Designing a nanobody against a Nostocales VHL beta domain protein

The target is a von Hippel-Lindau disease tumour suppressor beta domain-containing protein from Nostocales, possibly just one domain of it.

Target sequence: MLKFTHFNLAIISSTWLSCTISAGVPAANAQSKQCESEFVSISRSGKIATEITFINQRNASVRLYWLDYSGQRKFYALIAPSNRITQSTYVTHPWVITDSKNNCLGVYYPDGQPRIVEIL

Starting nanobody, numbered sequentially: QVQLQESGGGLVQAGGSLRLSCAKSGRTFRRTKYGWFRQAPGKEREFVAAINWASGSTNYADSVKGRFTILRDKGMNTAYLQMNSLEPEDTAVYYCAALDLYLSSGTVTLFWGQGTQVTVSS

Co-folded model of the target and the binder:
Amino acid sequence: MLKFTHFNLAIISSTWLSCTISAGVPAANAQSKQCESEFVSISRSGKIATEITFINQRNASVRLYWLDYSGQRKFYALIAPSNRITQSTYVTHPWVITDSKNNCLGVYYPDGQPRIVEIL
Amino acid sequence: QVQLQESGGGLVQAGGSLRLSCAKSGRTFRRTKYGWFRQAPGKEREFVAAINWASGSTNYADSVKGRFTILRDKGMNTAYLQMNSLEPEDTAVYYCAALDLYLSSGTVTLFWGQGTQVTVSS
Repeated sequence: MLKFTHFNLAIISSTWLSCTISAGVPAANAQSKQCESEFVSISRSGKIATEITFINQRNASVRLYWLDYSGQRKFYALIAPSNRITQSTYVTHPWVITDSKNNCLGVYYPDGQPRIVEIL
Repeated sequence: QVQLQESGGGLVQAGGSLRLSCAKSGRTFRRTKYGWFRQAPGKEREFVAAINWASGSTNYADSVKGRFTILRDKGMNTAYLQMNSLEPEDTAVYYCAALDLYLSSGTVTLFWGQGTQVTVSS
């Protein structure tokens, strides 16, 4: 149960509240939020088969994991720099890419069409 | 009914260590994940670490890798977060979370603790 302490209905002038708030470090924040989703991600029985391709554009190897029906990482492949792997899968099956120290770099659900993911 | 209770928070100097505990009352299923999240004032809640109960597999946010360790004790039905080399930016309310999967129904249930304050002074 989420706890909410306040809802403000204050009417502030129609001038847009300035969004001159400097955006946080976008790449780190976006990646962190994507990896936050791993906690609630699990595979469900697949009905829509598809493919997902991971292209490693980093200078170091990355690790590819399937999140199984318990949400546990199951190792599938090491992807060397500049290499790619195409994985047959289902739209309801999330995948995790990690660095060599098993830090999450991203969590990915396949699409109903073949999907290409570039790992930067 | 499942309840999570955090403990071990407090005030510590930079460079110091704390260990947080998260005790889960009620039944623990084979397919349970424990996680730690934190929320600093004015920021969104963020992921810190997680552990799969059965396998012991862990994962960590980049900002804590190498400094924090999540552990489990099956006998005590407790997850821990060992926090070393604490920095002022680690100051936050730390929340324990548990995710249970019931295989027969496919139901996923997420439980949150009430939070424990960690304050790191310079």

Structures and outcomes here are all computed, with each effect judged by a prediction model's interface score and nothing measured in a lab.

Trial 1. The starting binder has no reliable pose, so its contacts are unknown. What does T32I+K33R do in CDR1? Result: The modelled interaction gets much stronger, and this becomes the template. R33 hydrogen-bonds to the backbone of target E38, F39, S41 and G71 and lies against F39 and G71, while I32 meets target I42. Arginine's branched tip can bridge several backbone carbonyls, probably anchoring the loop, though the mutations are not tested separately.

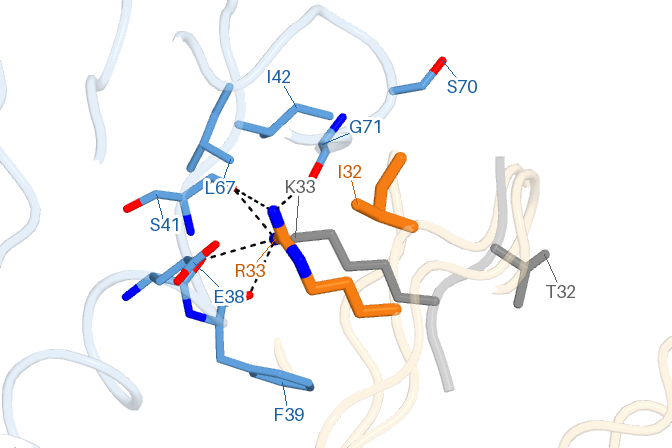
K33R and T32I near target E38, F39, S41, I42 and G71, with old side chains gray, new ones orange and the target blue. Here and below, any dashes link polar atoms that lie close in one sampled model; the text follows the consensus of the predictions, so the two can differ.

Trial 2. In CDR3, L99 rests on target F39 and V40, and V108 on target R44; L101 and CDR1's T28 have no consistent partner. How does T28G+L99F+L101I+V108L fare? Result: It is predicted to be advantageous and becomes the template. F99 keeps the same partners, L108 adds target I42, and I101 grazes R44, although binder F47 leaves target C35. Larger hydrophobic side chains may cover this nonpolar patch better.

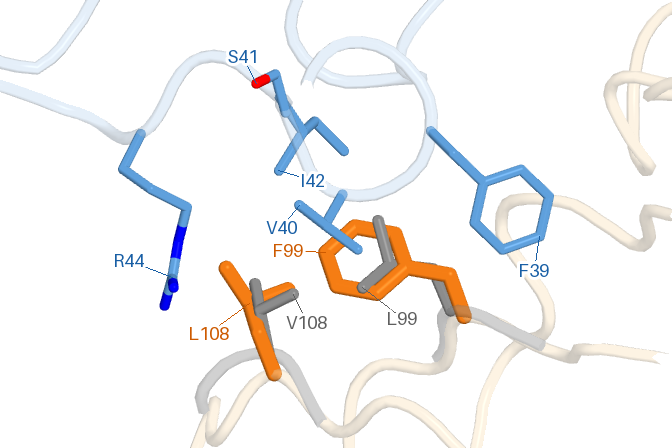
L99F and V108L beside target F39, V40, I42 and R44.

Trial 3. Binder I32 and L108 share target I42, with L108 also on R44. F99 covers target F39 and V40, and A98 brushes F39. What follows from I32Y+A98G+F99Y+L108W? Result: The modelled interaction gets much weaker. Y32 gains backbone hydrogen bonds to target S70 and G71, but the pose moves, W108 misses R44, and hydrogen bonds from binder R33, N52 and G106 are lost. The bulkier rings may crowd the interface.

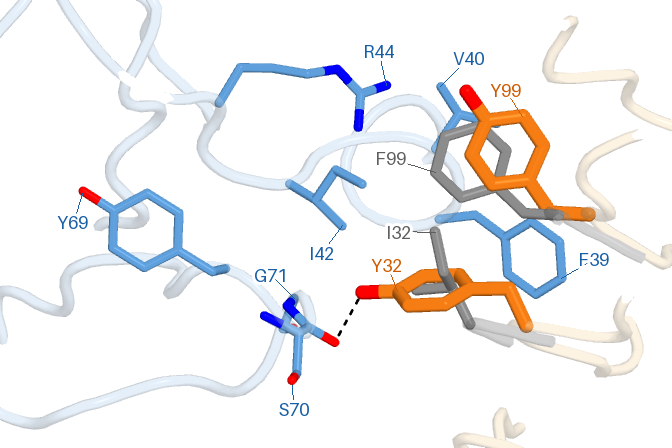
I32Y and F99Y with target F39, V40, I42, S70 and G71.

Trial 4. Binder R33 bonds to the target backbone, while Y34 only skims target F39. What happens with R33S+Y34L? Result: The pair is computed to be highly unfavorable, leaving no reliable pose. Serine is probably too short to replace arginine's network, though Y34L may contribute.

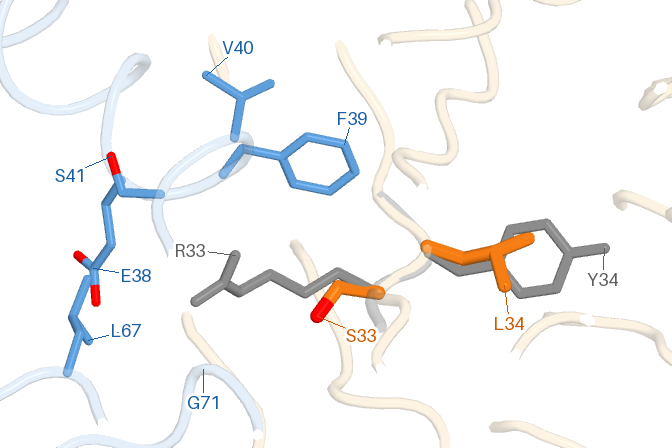
R33S and Y34L overlaid on the template's pose, near target E38, F39, S41 and G71.

Trial 5. In CDR3, L108 contacts target I42 and R44, and L110 contacts F39 and V40. What is the effect of L108N+L110F? Result: It is far inferior by the score, with no trustworthy pose. Polar asparagine may suit the patch poorly, or phenylalanine may not fit the space.

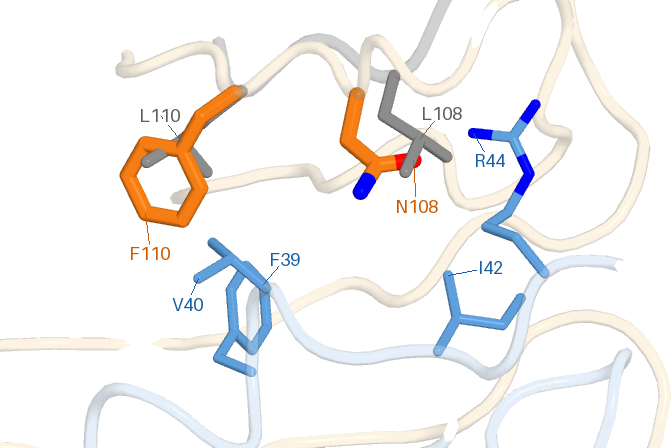
L110F and L108N overlaid on the template's pose, by target F39, V40, I42 and R44.

Trial 6. Binder G28 and R31 make no lasting contact, Y34 skims target F39, and F99 sits on F39 and V40. Where does G28T+R31I+Y34M+F99L lead? Result: It is predicted to be tolerated, without gain, so the template stays. The mutated positions keep their partners in a shifted pose. Binder D62 gains target N103 while N52 loses its bond to target S70, so gains and losses may cancel.

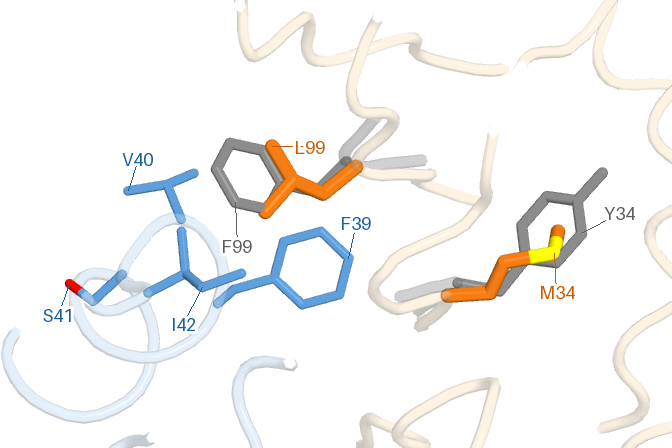
F99L and Y34M next to target F39, V40 and I42.

Trial 7. Of binder R31, F99, D100 and T107, only F99 steadily touches the target, at F39 and V40. How does R31I+F99A+D100A+T107D compare? Result: The modelled interaction gets weaker. A99 still reaches both residues and D107 grazes target R44, but binder L108 trades target I42 and R44 for V40. Removing the ring may let CDR3 settle differently.

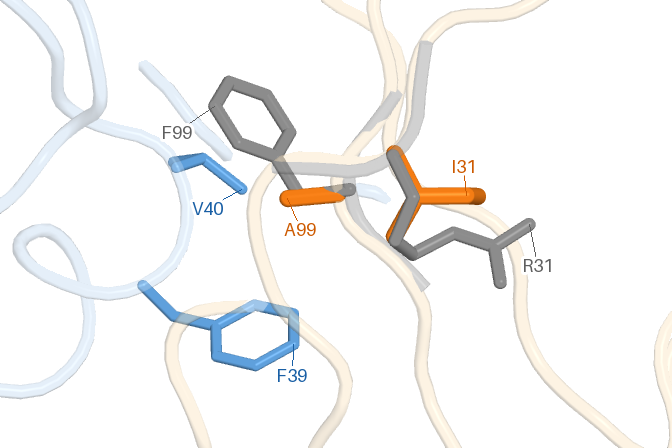
F99A and R31I with target F39 and V40, the template overlaid on the new pose.

Trial 8. In CDR1, R31 has no regular partner and Y34 only brushes target F39. What does R31I+Y34M do alone? Result: The pair is computed to be favorable and becomes the template. I31 and M34 touch no more than their predecessors, so their contacts do not explain the gain. Comparison with trial 6 suggests that G28T, F99L or both offset it there.

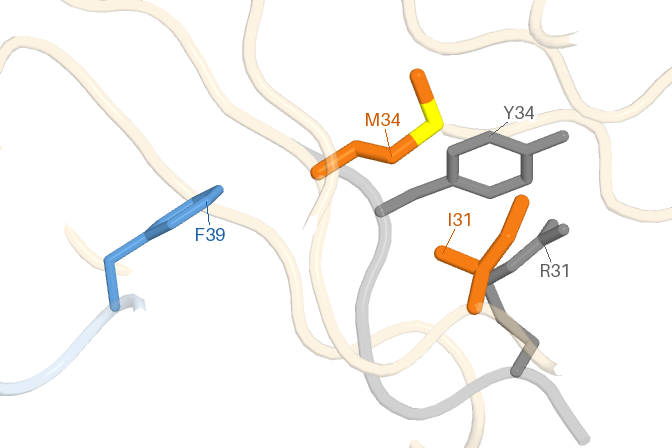
Y34M and R31I shown with target F39.

Trial 9. Neither A54 in CDR2 nor T107 in CDR3 holds a target contact. What comes of A54S+T107D? Result: The modelled interaction is essentially unchanged, and the template is kept. S54 grazes target S70, D107 finds no partner, and binder S57 loses its hydrogen bond to target Q72. Both positions appear peripheral.

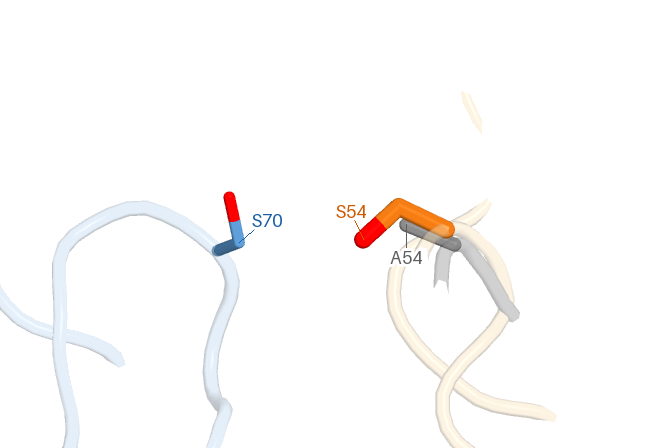
A54S beside target S70.

Trial 10. Binder A54 has no steady partner, while F99 in this template spans target F39, V40 and I42. How does A54S+F99V perform? Result: It is predicted to be severely damaging. The pose shifts, and V99 no longer reaches I42. Since A54S was tolerated in trial 9, the shorter valine is the likelier cause.

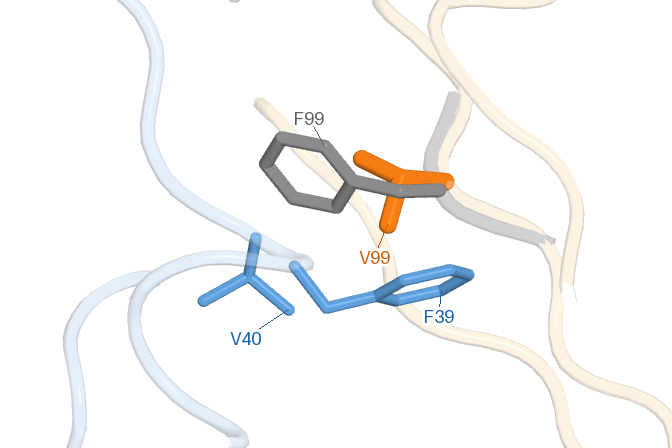
F99V by target F39 and V40, the template overlaid on the new pose.

Trial 11. Binder G35, A50 and F99 all border target F39, G35 only lightly, and S55 hydrogen-bonds to target Q72. What does G35Q+A50L+S55T+F99K bring? Result: The modelled interaction becomes far weaker, and no dependable pose remains. Added bulk around F39 and a charge on the hydrophobic patch are both plausible causes.

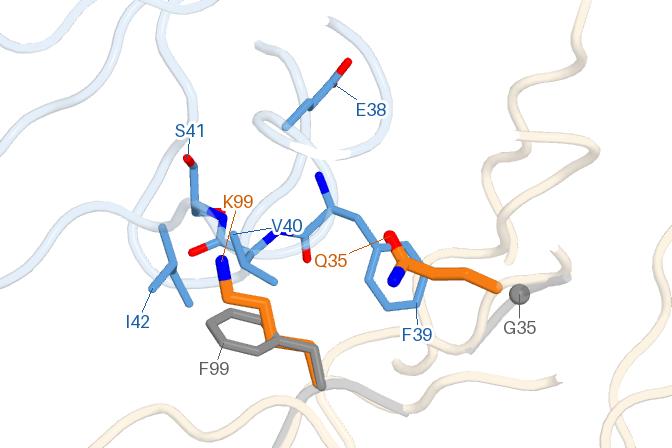
F99K and G35Q overlaid on the template's pose, near target F39, V40 and I42.

Trial 12. Binder A54 and CDR3's S105 both lack stable contacts. Does A54S+S105T matter? Result: The variant is about level by the score and is not carried forward. The pose moves, but S54 merely brushes target S70 and T105 stays free, so these conservative changes seem to add little.

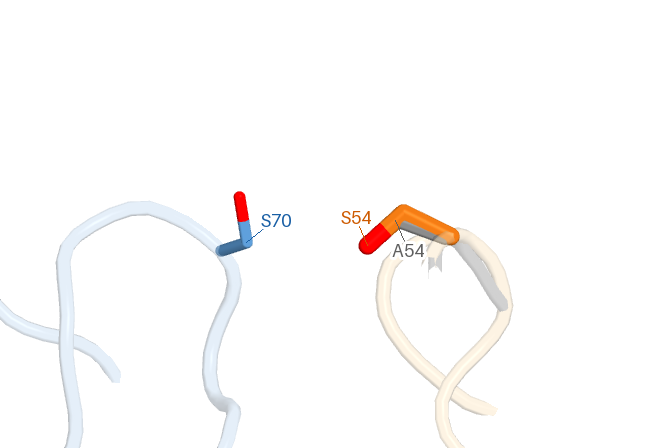
A54S near target S70, the template overlaid on the new pose.

Trial 13. Binder R33 bonds to the backbone of target E38, F39, S41 and G71, and CDR2's N59 lightly touches target E38 and R73. What about R33E+N59P? Result: This is computed to be strongly unfavorable, with no credible pose. Glutamate, like serine, cannot reproduce arginine's hydrogen bonds to carbonyls, and proline may also distort the binder's backbone.

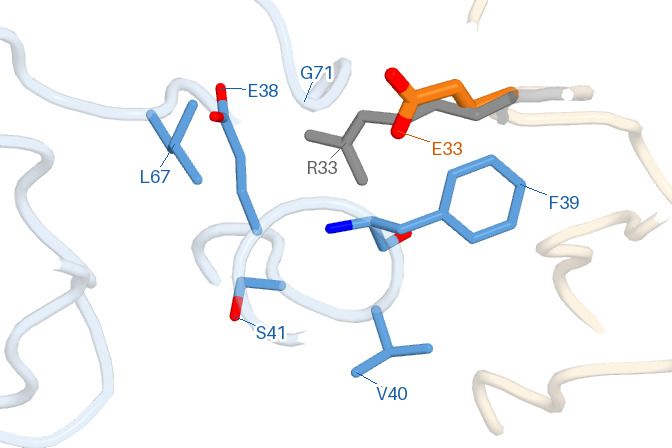
R33E overlaid on the template's pose, among target E38, F39, S41 and G71.

Trial 14. Binder N59 skims target E38 and R73, and A97 in CDR3 sits against target F39. How does N59S+A97F turn out? Result: By the score, it is much inferior. S59 loses contact. F97 and binder F47 meet F39 in a shifted pose, but binder L110 leaves it and N52 loses its bond to target S70. The new ring probably overfills the space around F39.

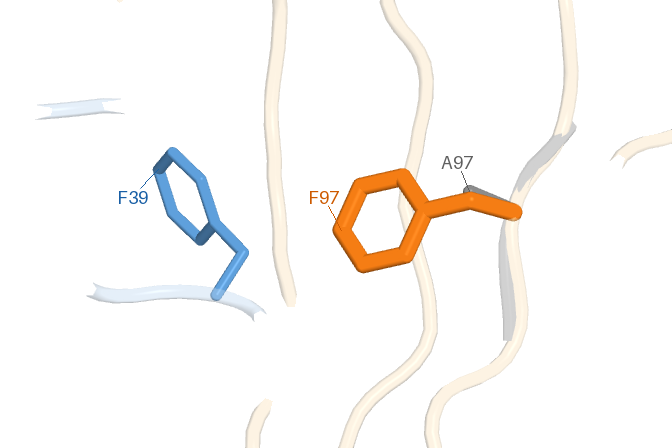
A97F against target F39, the template overlaid on the new pose.

Trial 15. Binder F99 covers target F39, V40 and I42, and the backbone of G106 hydrogen-bonds to target R44. What results from F99Y+G106R? Result: The pair is predicted to be damaging. Y99 gains a hydrogen bond to the V40 backbone but loses I42, R106 only grazes R44, and binder D62 loses its bond to target N103. The hydroxyl may reposition the ring, and the new arginine may repel R44.

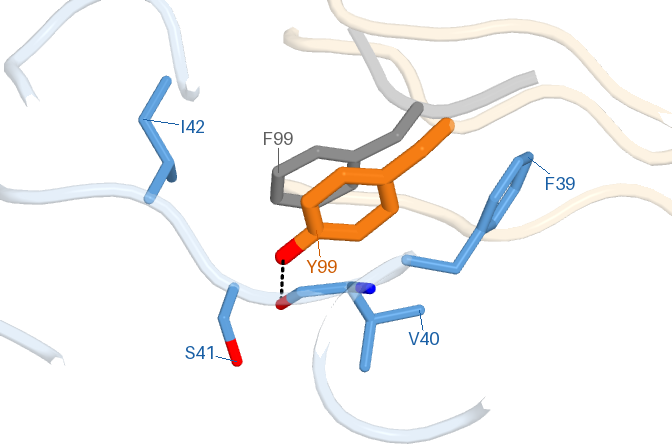
F99Y with target F39, V40 and I42.

The best design comes from trial 8 and carries T28G+R31I+T32I+K33R+Y34M+L99F+L101I+V108L. It is far superior to the start by the score, although its predicted interface is only moderately confident.

Final sequence: QVQLQESGGGLVQAGGSLRLSCAKSGRGFRIIRMGWFRQAPGKEREFVAAINWASGSTNYADSVKGRFTILRDKGMNTAYLQMNSLEPEDTAVYYCAAFDIYLSSGTLTLFWGQGTQVTVSS

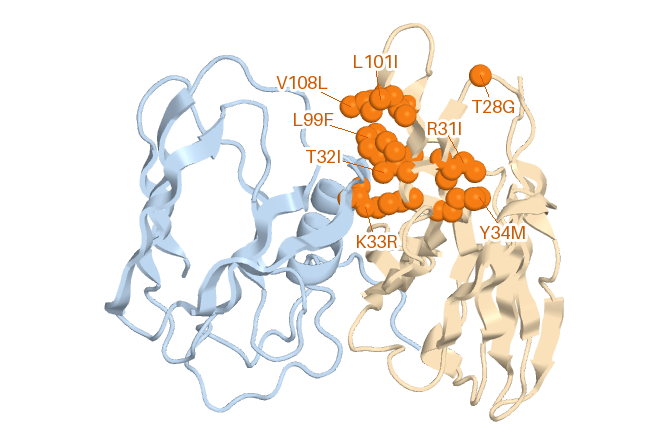
The final complex, with the target pale blue, the binder pale orange and side chains that differ from the start as orange spheres.

For this target, the predictions favor arginine at binder position 33, bonding to the backbone of target E38, F39, S41 and G71. They also favor hydrophobic cover over target F39, V40 and I42: phenylalanine at binder position 99, aliphatic side chains at 32, 108 and 110, and small ones at 50 and 97. The binder's I31 and M34 help as a pair, for unclear reasons.

Polar contacts complete the modelled interface. Binder N52, S55 and S57 hydrogen-bond to target S70 and Q72, and the G106 backbone to target R44. In the framework, E44 and R45 form salt bridges with target K33 and E36, D62 and K65 bond to target N103, and F37 adds packing on target E36 and F39.

Although every trial combines mutations, the predictions argue against replacing binder R33, shrinking F99 or making it polar, crowding target F39, and putting polar or very bulky residues at binder position 108.